# Nanobody mutations against a bacterial HPr domain-containing protein

Target, an HPr domain-containing protein: MNYGERLVTVENRLGLHARPAAELVKLAAKFESEITISKDEMAVNGKSILGVMTLAAECGSVLLLKAEGADAERAVEELAKLLAHNYQEE

Starting nanobody, numbered sequentially along its chain: QVKLEESGGGLVQAGGSLRLSCAASGSTISRYVMGWFRQAPGKEREFVADISSRKGTTYYADSVKGRFTIYRDNYKNTVYLQMNSLKPEDTAVYYCNAVLSETAAEYWGQGTQVTVSS

The predicted pose of the binder on its target:
Amino acid sequence: MNYGERLVTVENRLGLHARPAAELVKLAAKFESEITISKDEMAVNGKSILGVMTLAAECGSVLLLKAEGADAERAVEELAKLLAHNYQEE
Amino acid sequence: QVKLEESGGGLVQAGGSLRLSCAASGSTISRYVMGWFRQAPGKEREFVADISSRKGTTYYADSVKGRFTIYRDNYKNTVYLQMNSLKPEDTAVYYCNAVLSETAAEYWGQGTQVTVSS
């Protein structure tokens, strides 16, 4: 089983609120890998909208992305790109 | 818990090179995702590179790919950032970051200044 592991900063000004959390979960669901997102010793399932929102990650938060599965390295790369994007309300 | 001490910053001309070091103590770096972040005056801190725990898989910000290399020496318990082809926009305080793979406990160094003159 392959795994991926990397850091990312939440760049969205309003943090990881419902809209960007939903986009993250939709992307995560496309990967076969199990996805874990962690902040400050709290770990959540990256494919769970309720889990992701529980992190309450603010702009500037450093998250640990972990994936385990055949597409793990691609998953962490793509999820990190989404999180680093400053999501506009537009 | 781990303590981090950066070194190797300085003034360098555009096109030049520097190597930053992050010496860790109190725990072995193979347990951590080790990262470099930077913050220029008036800007948000941004991700530069990281190296995963155990396997040592590396990731880079697009702005530094092909120019910067992160690597570690587990024997010396130190992570490095080799910075080549430096540009004035690379000017920033560079911070070492360690995130424990098991818990996501996060630790930061004090930062080291890198200044690239044109």

All structures and binding outcomes here are predictions, with no measurements behind them.

## Asp50Gly/Arg54Lys/Thr103Val

Problem: How does this mutant compare with the starting nanobody, the initial reference?

Solution: It is a far poorer predicted binder, with no reliable placement, so the reference stays. In CDR2, Asp50 normally hydrogen-bonds to the backbone of target Leu7 and rests against target Arg6. Glycine has no side chain for either job, though the other mutations may contribute.

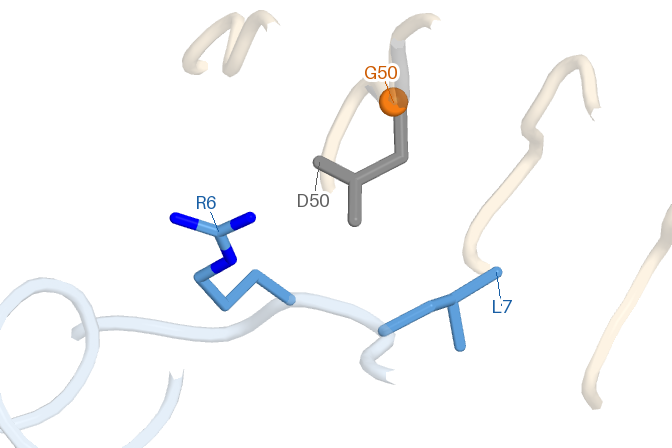
Asp50Gly overlaid on the reference pose near target Arg6 and Leu7, with the old side chain gray, the new residue orange and the target blue. Each close-up shows one of several predicted models, with close polar atoms joined by dashes; the text goes by what most predictions agree on, which may be fewer bonds.

## Asp50Asn/Thr103Leu/Ala104Gly

Problem: What happens with an amide at position 50 and two CDR3 mutations?

Solution: The mutant is more likely to bind, by the model, and becomes the reference. Asn50 hydrogen-bonds to the backbone of target Glu5 as well as Leu7, plausibly because an amide can both donate and accept. Framework Arg45 gains a backbone bond to target Thr9, while Leu103 and Gly104 make only light contact. No mutation can be credited alone.

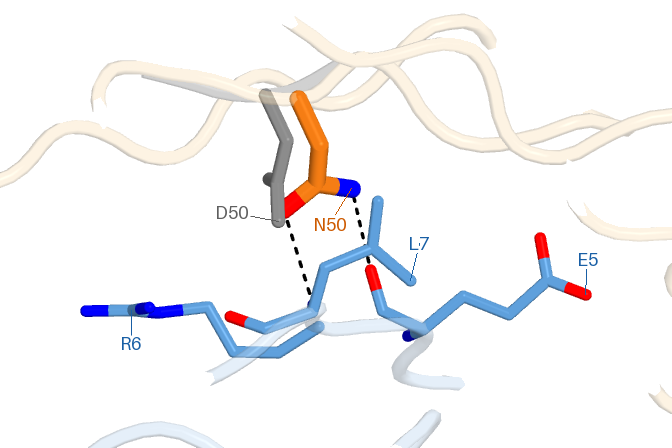
Asp50Asn beside target Glu5, Arg6 and Leu7.

## Val33His/Gly35Trp/Asn97Leu

Problem: How do two large CDR1 side chains and a CDR3 leucine fare?

Solution: They are predicted to diminish binding sharply, leaving no trustworthy pose. All three positions face target Leu7, and Val33 also meets target Leu64 and Glu5. The added bulk probably crowds this largely hydrophobic patch.

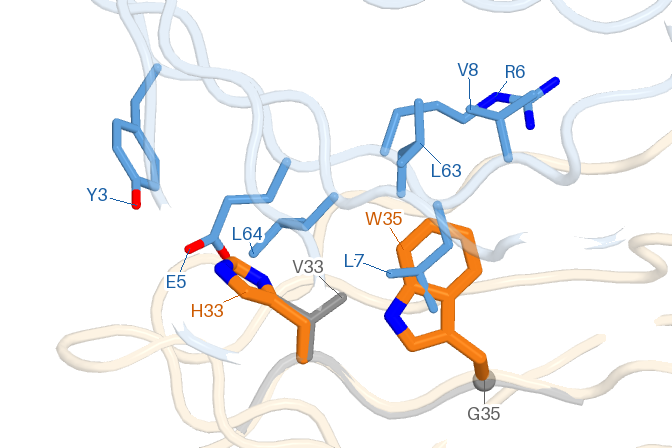
Val33His/Gly35Trp overlaid on the reference pose near target Glu5, Leu7 and Leu64.

## Asn50Glu/Arg54Leu/Ala105Asn

Problem: What follows from these mutations in CDR2 and CDR3?

Solution: The mutant is much less likely to bind, by the model, and its placement is uncertain. Glutamate is longer than Asn50 and cannot donate a side-chain hydrogen bond to the target backbone. Arg54's contact with target Tyr3 and Ala105's with target Glu41 may also suffer.

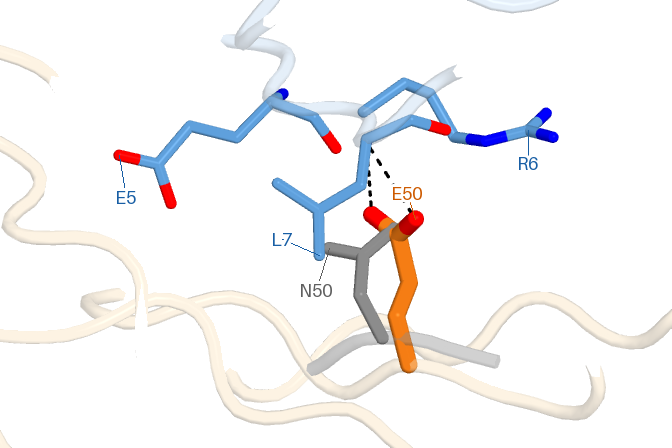
Asn50Glu beside target Glu5, Arg6 and Leu7.

## Ser53Gln/Val99Thr/Glu102Arg

Problem: How does this set of polar replacements compare?

Solution: It gives a much poorer predicted binder, without a dependable pose. Ser53 hydrogen-bonds to target Glu5, a fit that glutamine may overshoot. Threonine puts a hydroxyl where Val99 meets target Leu7 and Leu64, while Glu102Arg brings positive charge near target Lys66.

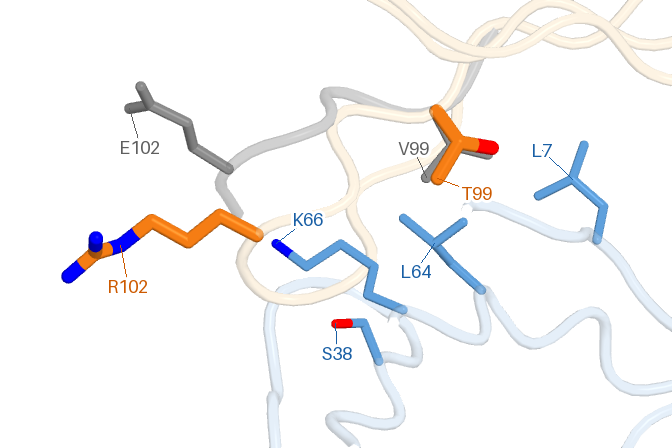
Val99Thr/Glu102Arg overlaid on the reference pose near target Leu7, Leu64 and Lys66.

## Val33His/Gly35Gln

Problem: What does a mutant confined to CDR1 do?

Solution: It is predicted to diminish binding greatly, and no convincing complex forms. Asn97 is intact this time, so the CDR1 pair is enough to do harm. Crowding around target Leu7 again seems likely, but the two positions cannot be separated.

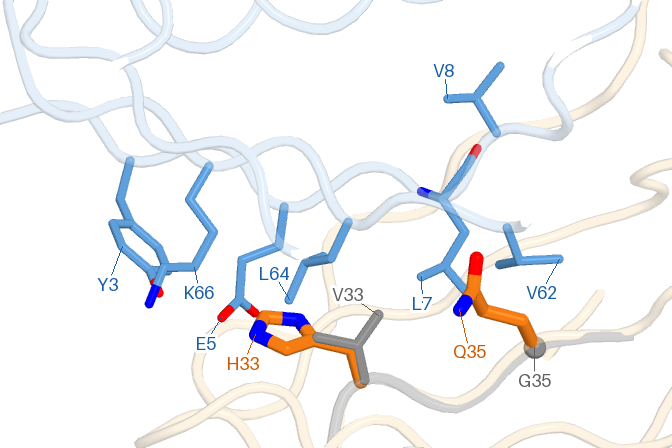
Val33His/Gly35Gln overlaid on the reference pose near target Glu5, Leu7 and Leu64.

## Ser52Gly/Ser101Asp/Glu106Asp

Problem: What comes of replacing two serines and shortening a CDR3 acid?

Solution: By the model, the mutant is far less likely to bind, and its pose is unresolved. Both serines contact target Glu5, Ser101 through a hydrogen bond. Aspartate at 101 would probably repel that glutamate, and Asp106 keeps a negative charge that previously lay near target Asp40.

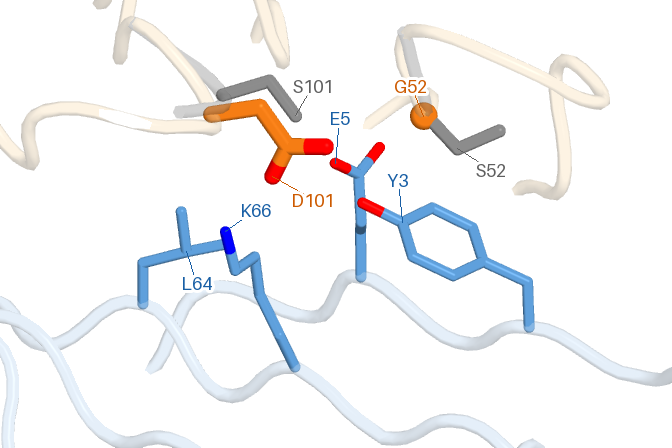
Ser52Gly/Ser101Asp overlaid on the reference pose near target Glu5 and Lys66.

## Ser52Lys/Tyr59His/Glu102Gln

Problem: How does the nanobody respond to lysine and histidine in CDR2, plus a CDR3 amide?

Solution: It becomes a far poorer predicted binder, with no credible placement. Tyr59 spans target Glu5 and Arg6 on a strand and Val76 and Glu77 on a helix, a reach histidine may lack. Lysine could complement target Glu5 but may not fit at position 52.

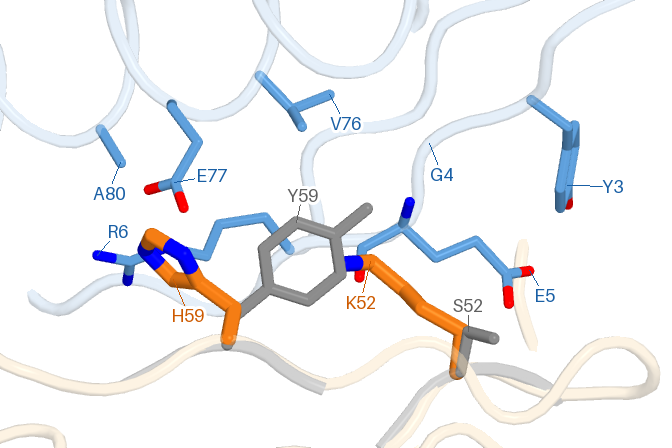
Ser52Lys/Tyr59His overlaid on the reference pose near target Glu5, Arg6, Val76 and Glu77.

## Ser52Pro/Arg54Lys/Tyr59Ala

Problem: What is the effect of this CDR2 triple mutant?

Solution: It is predicted to diminish binding. Ala59 retains target Arg6 but loses the helix, Pro52 only grazes target Glu5, and Asn50 loses its bond to the Glu5 backbone. Lys54 still rests on target Tyr3. A new bond from nanobody Thr57 to target Glu73 apparently does not compensate.

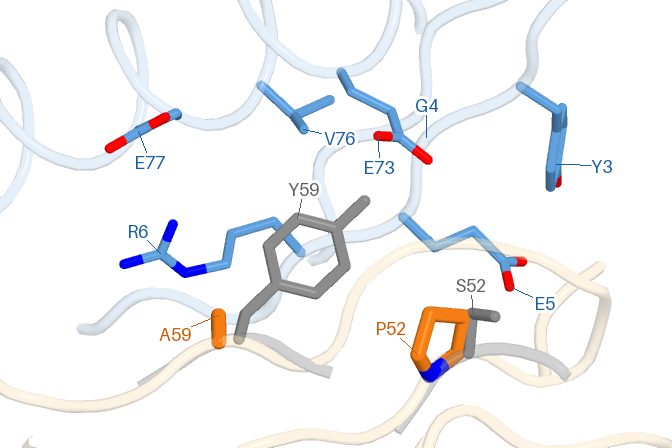
Ser52Pro/Tyr59Ala beside target Glu5, Arg6, Val76 and Glu77.

## Ser53Ala/Leu100Val/Glu106Arg

Problem: How does a mutant that includes a CDR3 charge reversal fare?

Solution: It is much less likely to bind, by the model, and cannot be placed reliably. Alanine lacks the hydroxyl that Ser53 offers target Glu5, a plausible cost. Leu100 has little contact to lose, and any attraction between Arg106 and target Asp40 does not rescue the mutant.

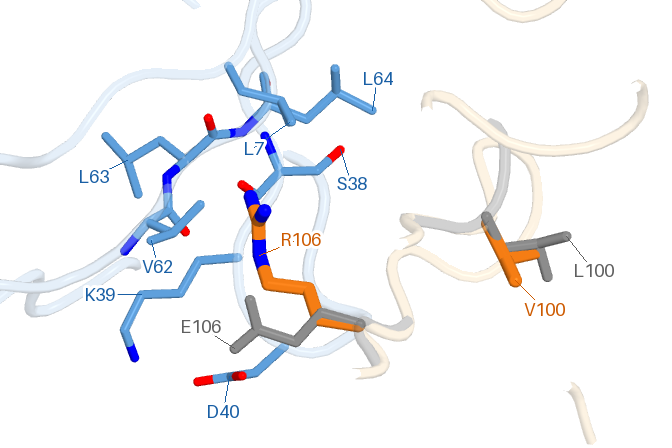
Leu100Val/Glu106Arg overlaid on the reference pose near target Asp40, Val62 and Leu64.

## Lys55Asp/Leu103Thr

Problem: What happens with a CDR2 charge reversal and the original threonine at 103?

Solution: The pair is predicted to boost binding, and the mutant becomes the reference. The mutated residues explain little: Asp55 sits near the like-charged target Glu73, and Thr103 only brushes the target. The gain may be indirect, as nanobody Ser52, Gly104 and Glu106 form new hydrogen bonds to target Glu5, Glu41 and Asp40, respectively.

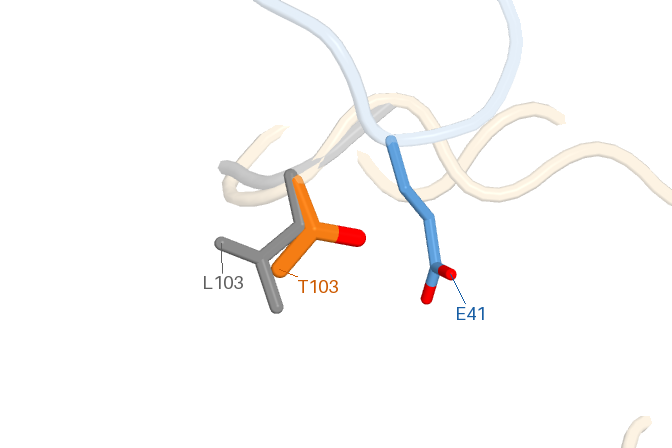
Leu103Thr beside target Glu41.

## Asp55Ser/Tyr59Gln/Glu106Leu

Problem: What follows when two acids and a tyrosine are replaced?

Solution: The result is a much poorer predicted binder, with a shifted pose. Gln59 hydrogen-bonds to target Arg6 but abandons the helix, and nanobody Arg45 and Asn50 lose bonds to target Thr9 and Glu5. These losses seem to outweigh the removal of two like-charge pairings.

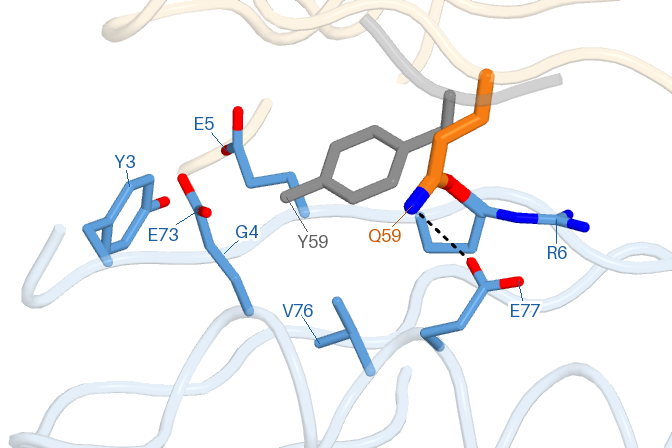
Tyr59Gln beside target Arg6, Val76 and Glu77.

## Arg54Gln/Asp55Glu/Glu106Pro

Problem: How do two CDR2 mutations and a CDR3 proline compare with the reference?

Solution: The mutant is about as likely to bind, by the model, and is not kept. Gln54 gives up arginine's packing on target Tyr3 and its salt bridge with target Glu68. Relief of repulsion near target Glu73 and Asp40 may offset this.

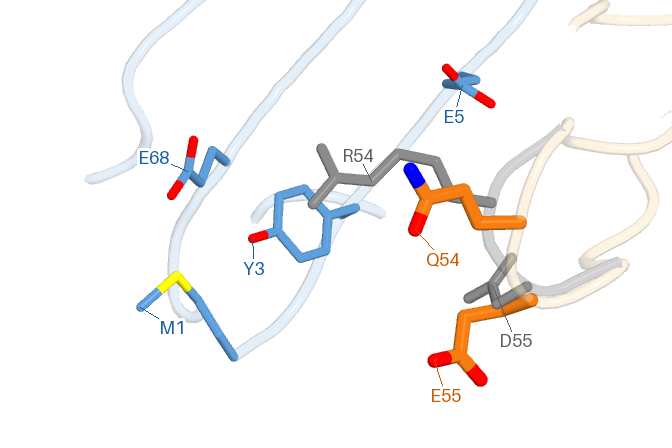
Arg54Gln/Asp55Glu beside target Tyr3, Glu5 and Glu68.

## Asn50Asp/Ser101Asp/Gly104Tyr

Problem: What do two aspartates and a CDR3 tyrosine do?

Solution: They are predicted to diminish binding severely, with no dependable pose. Both acids replace hydrogen-bond partners of target Glu5. Tyrosine may also crowd the spot where Gly104 pairs with the backbone of target Asp40 and Glu41.

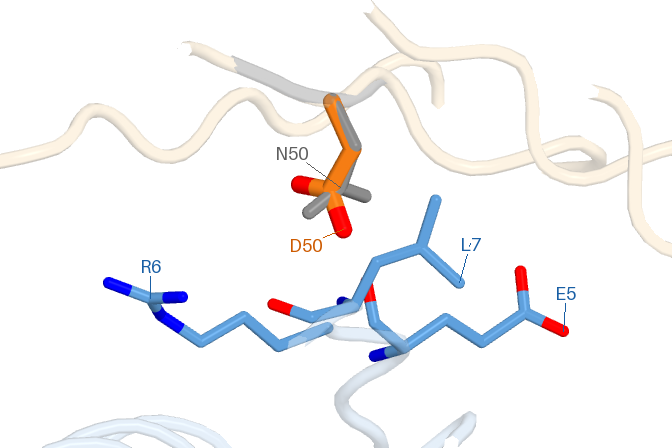
Asn50Asp overlaid on the reference pose near target Glu5, Arg6 and Leu7.

## Asn50Ile/Asp55Tyr/Tyr59Leu

Problem: How does a more hydrophobic CDR2 fare?

Solution: The model finds it far less likely to bind and gives no firm placement. Isoleucine cannot reproduce Asn50's side-chain bonding to the target backbone, and leucine may not bridge strand and helix as Tyr59 does.

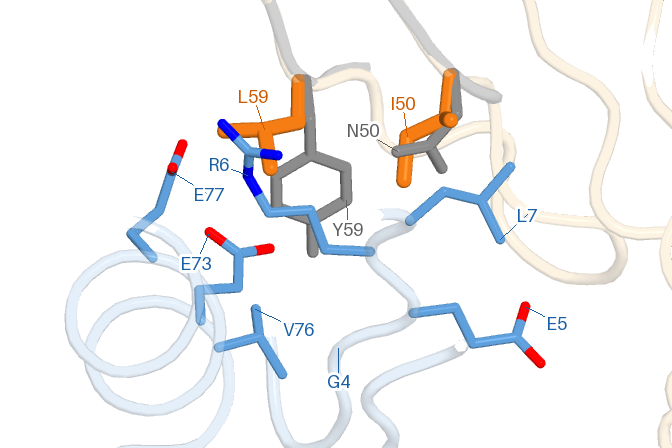
Asn50Ile/Tyr59Leu overlaid on the reference pose near target Glu5, Leu7, Val76 and Glu77.

## Arg54Lys/Val99Ala/Ala105Met

Problem: What comes of resizing three side chains across CDR2 and CDR3?

Solution: Predicted binding is essentially unchanged, so the reference stays. Lys54 keeps target Tyr3 but loses the Glu68 salt bridge, Ala99 only skims target Leu7, and Met105 still lies against target Glu41. New packing of nanobody Thr103 on Glu41 may partly compensate.

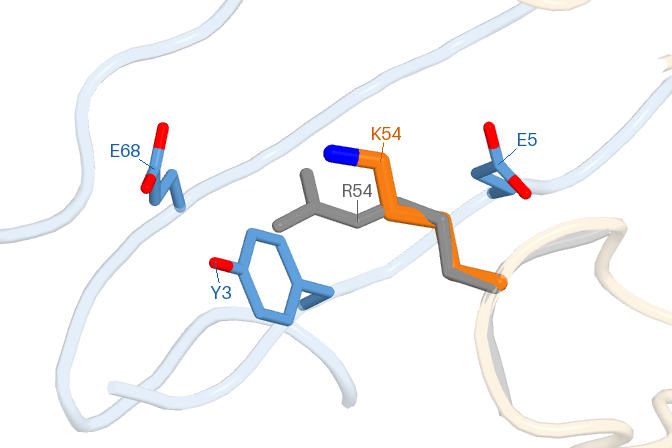
Arg54Lys beside target Tyr3, Glu5 and Glu68.

## Thr28Ser/Leu100Gln/Glu106Gln

Problem: What is the effect of a CDR1 serine and two CDR3 glutamines?

Solution: The mutant is a better predicted binder and becomes the reference. Gln106 sheds the negative charge near target Asp40, packs against target Val62 and hydrogen-bonds to its backbone. That is the likeliest explanation, though not isolated, since Ser28 makes no lasting contact and Gln100 only grazes target Leu64.

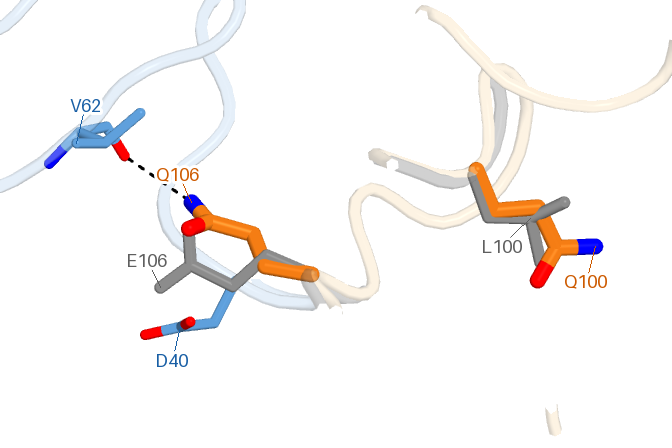
Leu100Gln/Glu106Gln beside target Asp40 and Val62.

## Asn50Asp/Gln100Asp/Gly104Ala

Problem: What happens when positions 50 and 104 revert and 100 becomes acidic?

Solution: The mutant is a far poorer predicted binder and is set aside. Asp50 keeps the backbone bond to target Leu7 but loses the one to Glu5, and nanobody Arg45 lets go of target Thr9. Asp100 and Ala104 touch only lightly, which points toward position 50 without proving it.

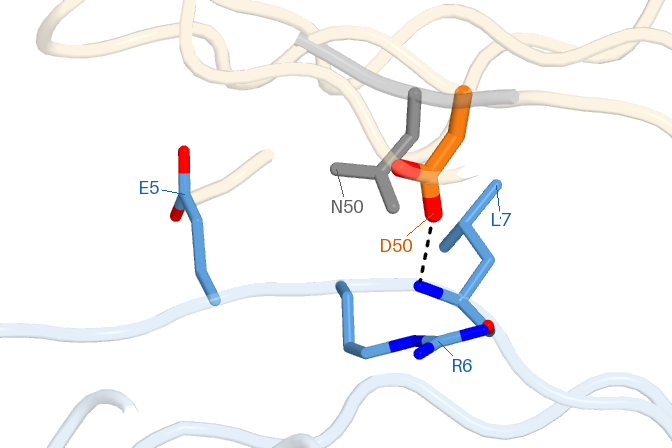
Asn50Asp beside target Glu5, Arg6 and Leu7.

## The final design and what the target favors

The best design overall is Thr28Ser/Asp50Asn/Lys55Asp/Leu100Gln/Ala104Gly/Glu106Gln, a far better predicted binder than the start, with a confidently modelled interface.

Its sequence: QVKLEESGGGLVQAGGSLRLSCAASGSSISRYVMGWFRQAPGKEREFVANISSRDGTTYYADSVKGRFTIYRDNYKNTVYLQMNSLKPEDTAVYYCNAVQSETGAQYWGQGTQVTVSS

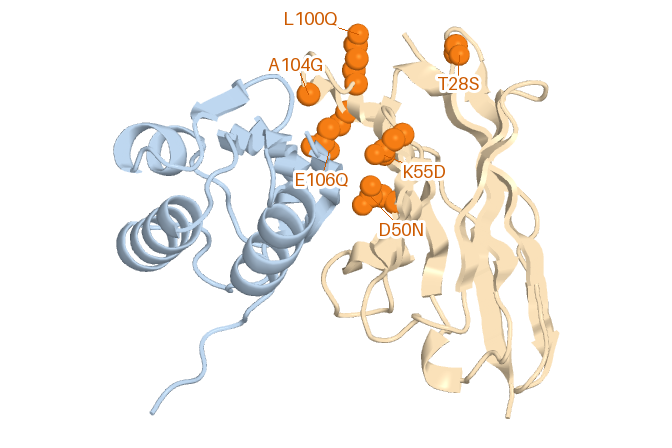
The whole final complex, with the target pale blue, the nanobody pale orange and side chains that differ from the start as orange spheres.

The predictions favor neutral hydrogen-bonding side chains along the target strand from Glu5 to Leu7: nanobody Asn50 for its backbone, and serines at 52, 53 and 101 for Glu5. Nanobody Val33, Phe37, Phe47, Val99 and Trp108 cover the hydrophobic patch of target Leu7, Val62 and Leu64, while Tyr59 bridges strand and helix. In CDR3, they favor Gly104 and a neutral Gln106 that reaches target Val62. Nanobody positions 54, 99 and 105 tolerate some variation.

Because the mutations come in groups, the cautions are inferences. The predictions argue against bulk at nanobody positions 33 and 35, acids at 50 or 101, removing the Ser53 hydroxyl, and replacing Tyr59 with a smaller side chain.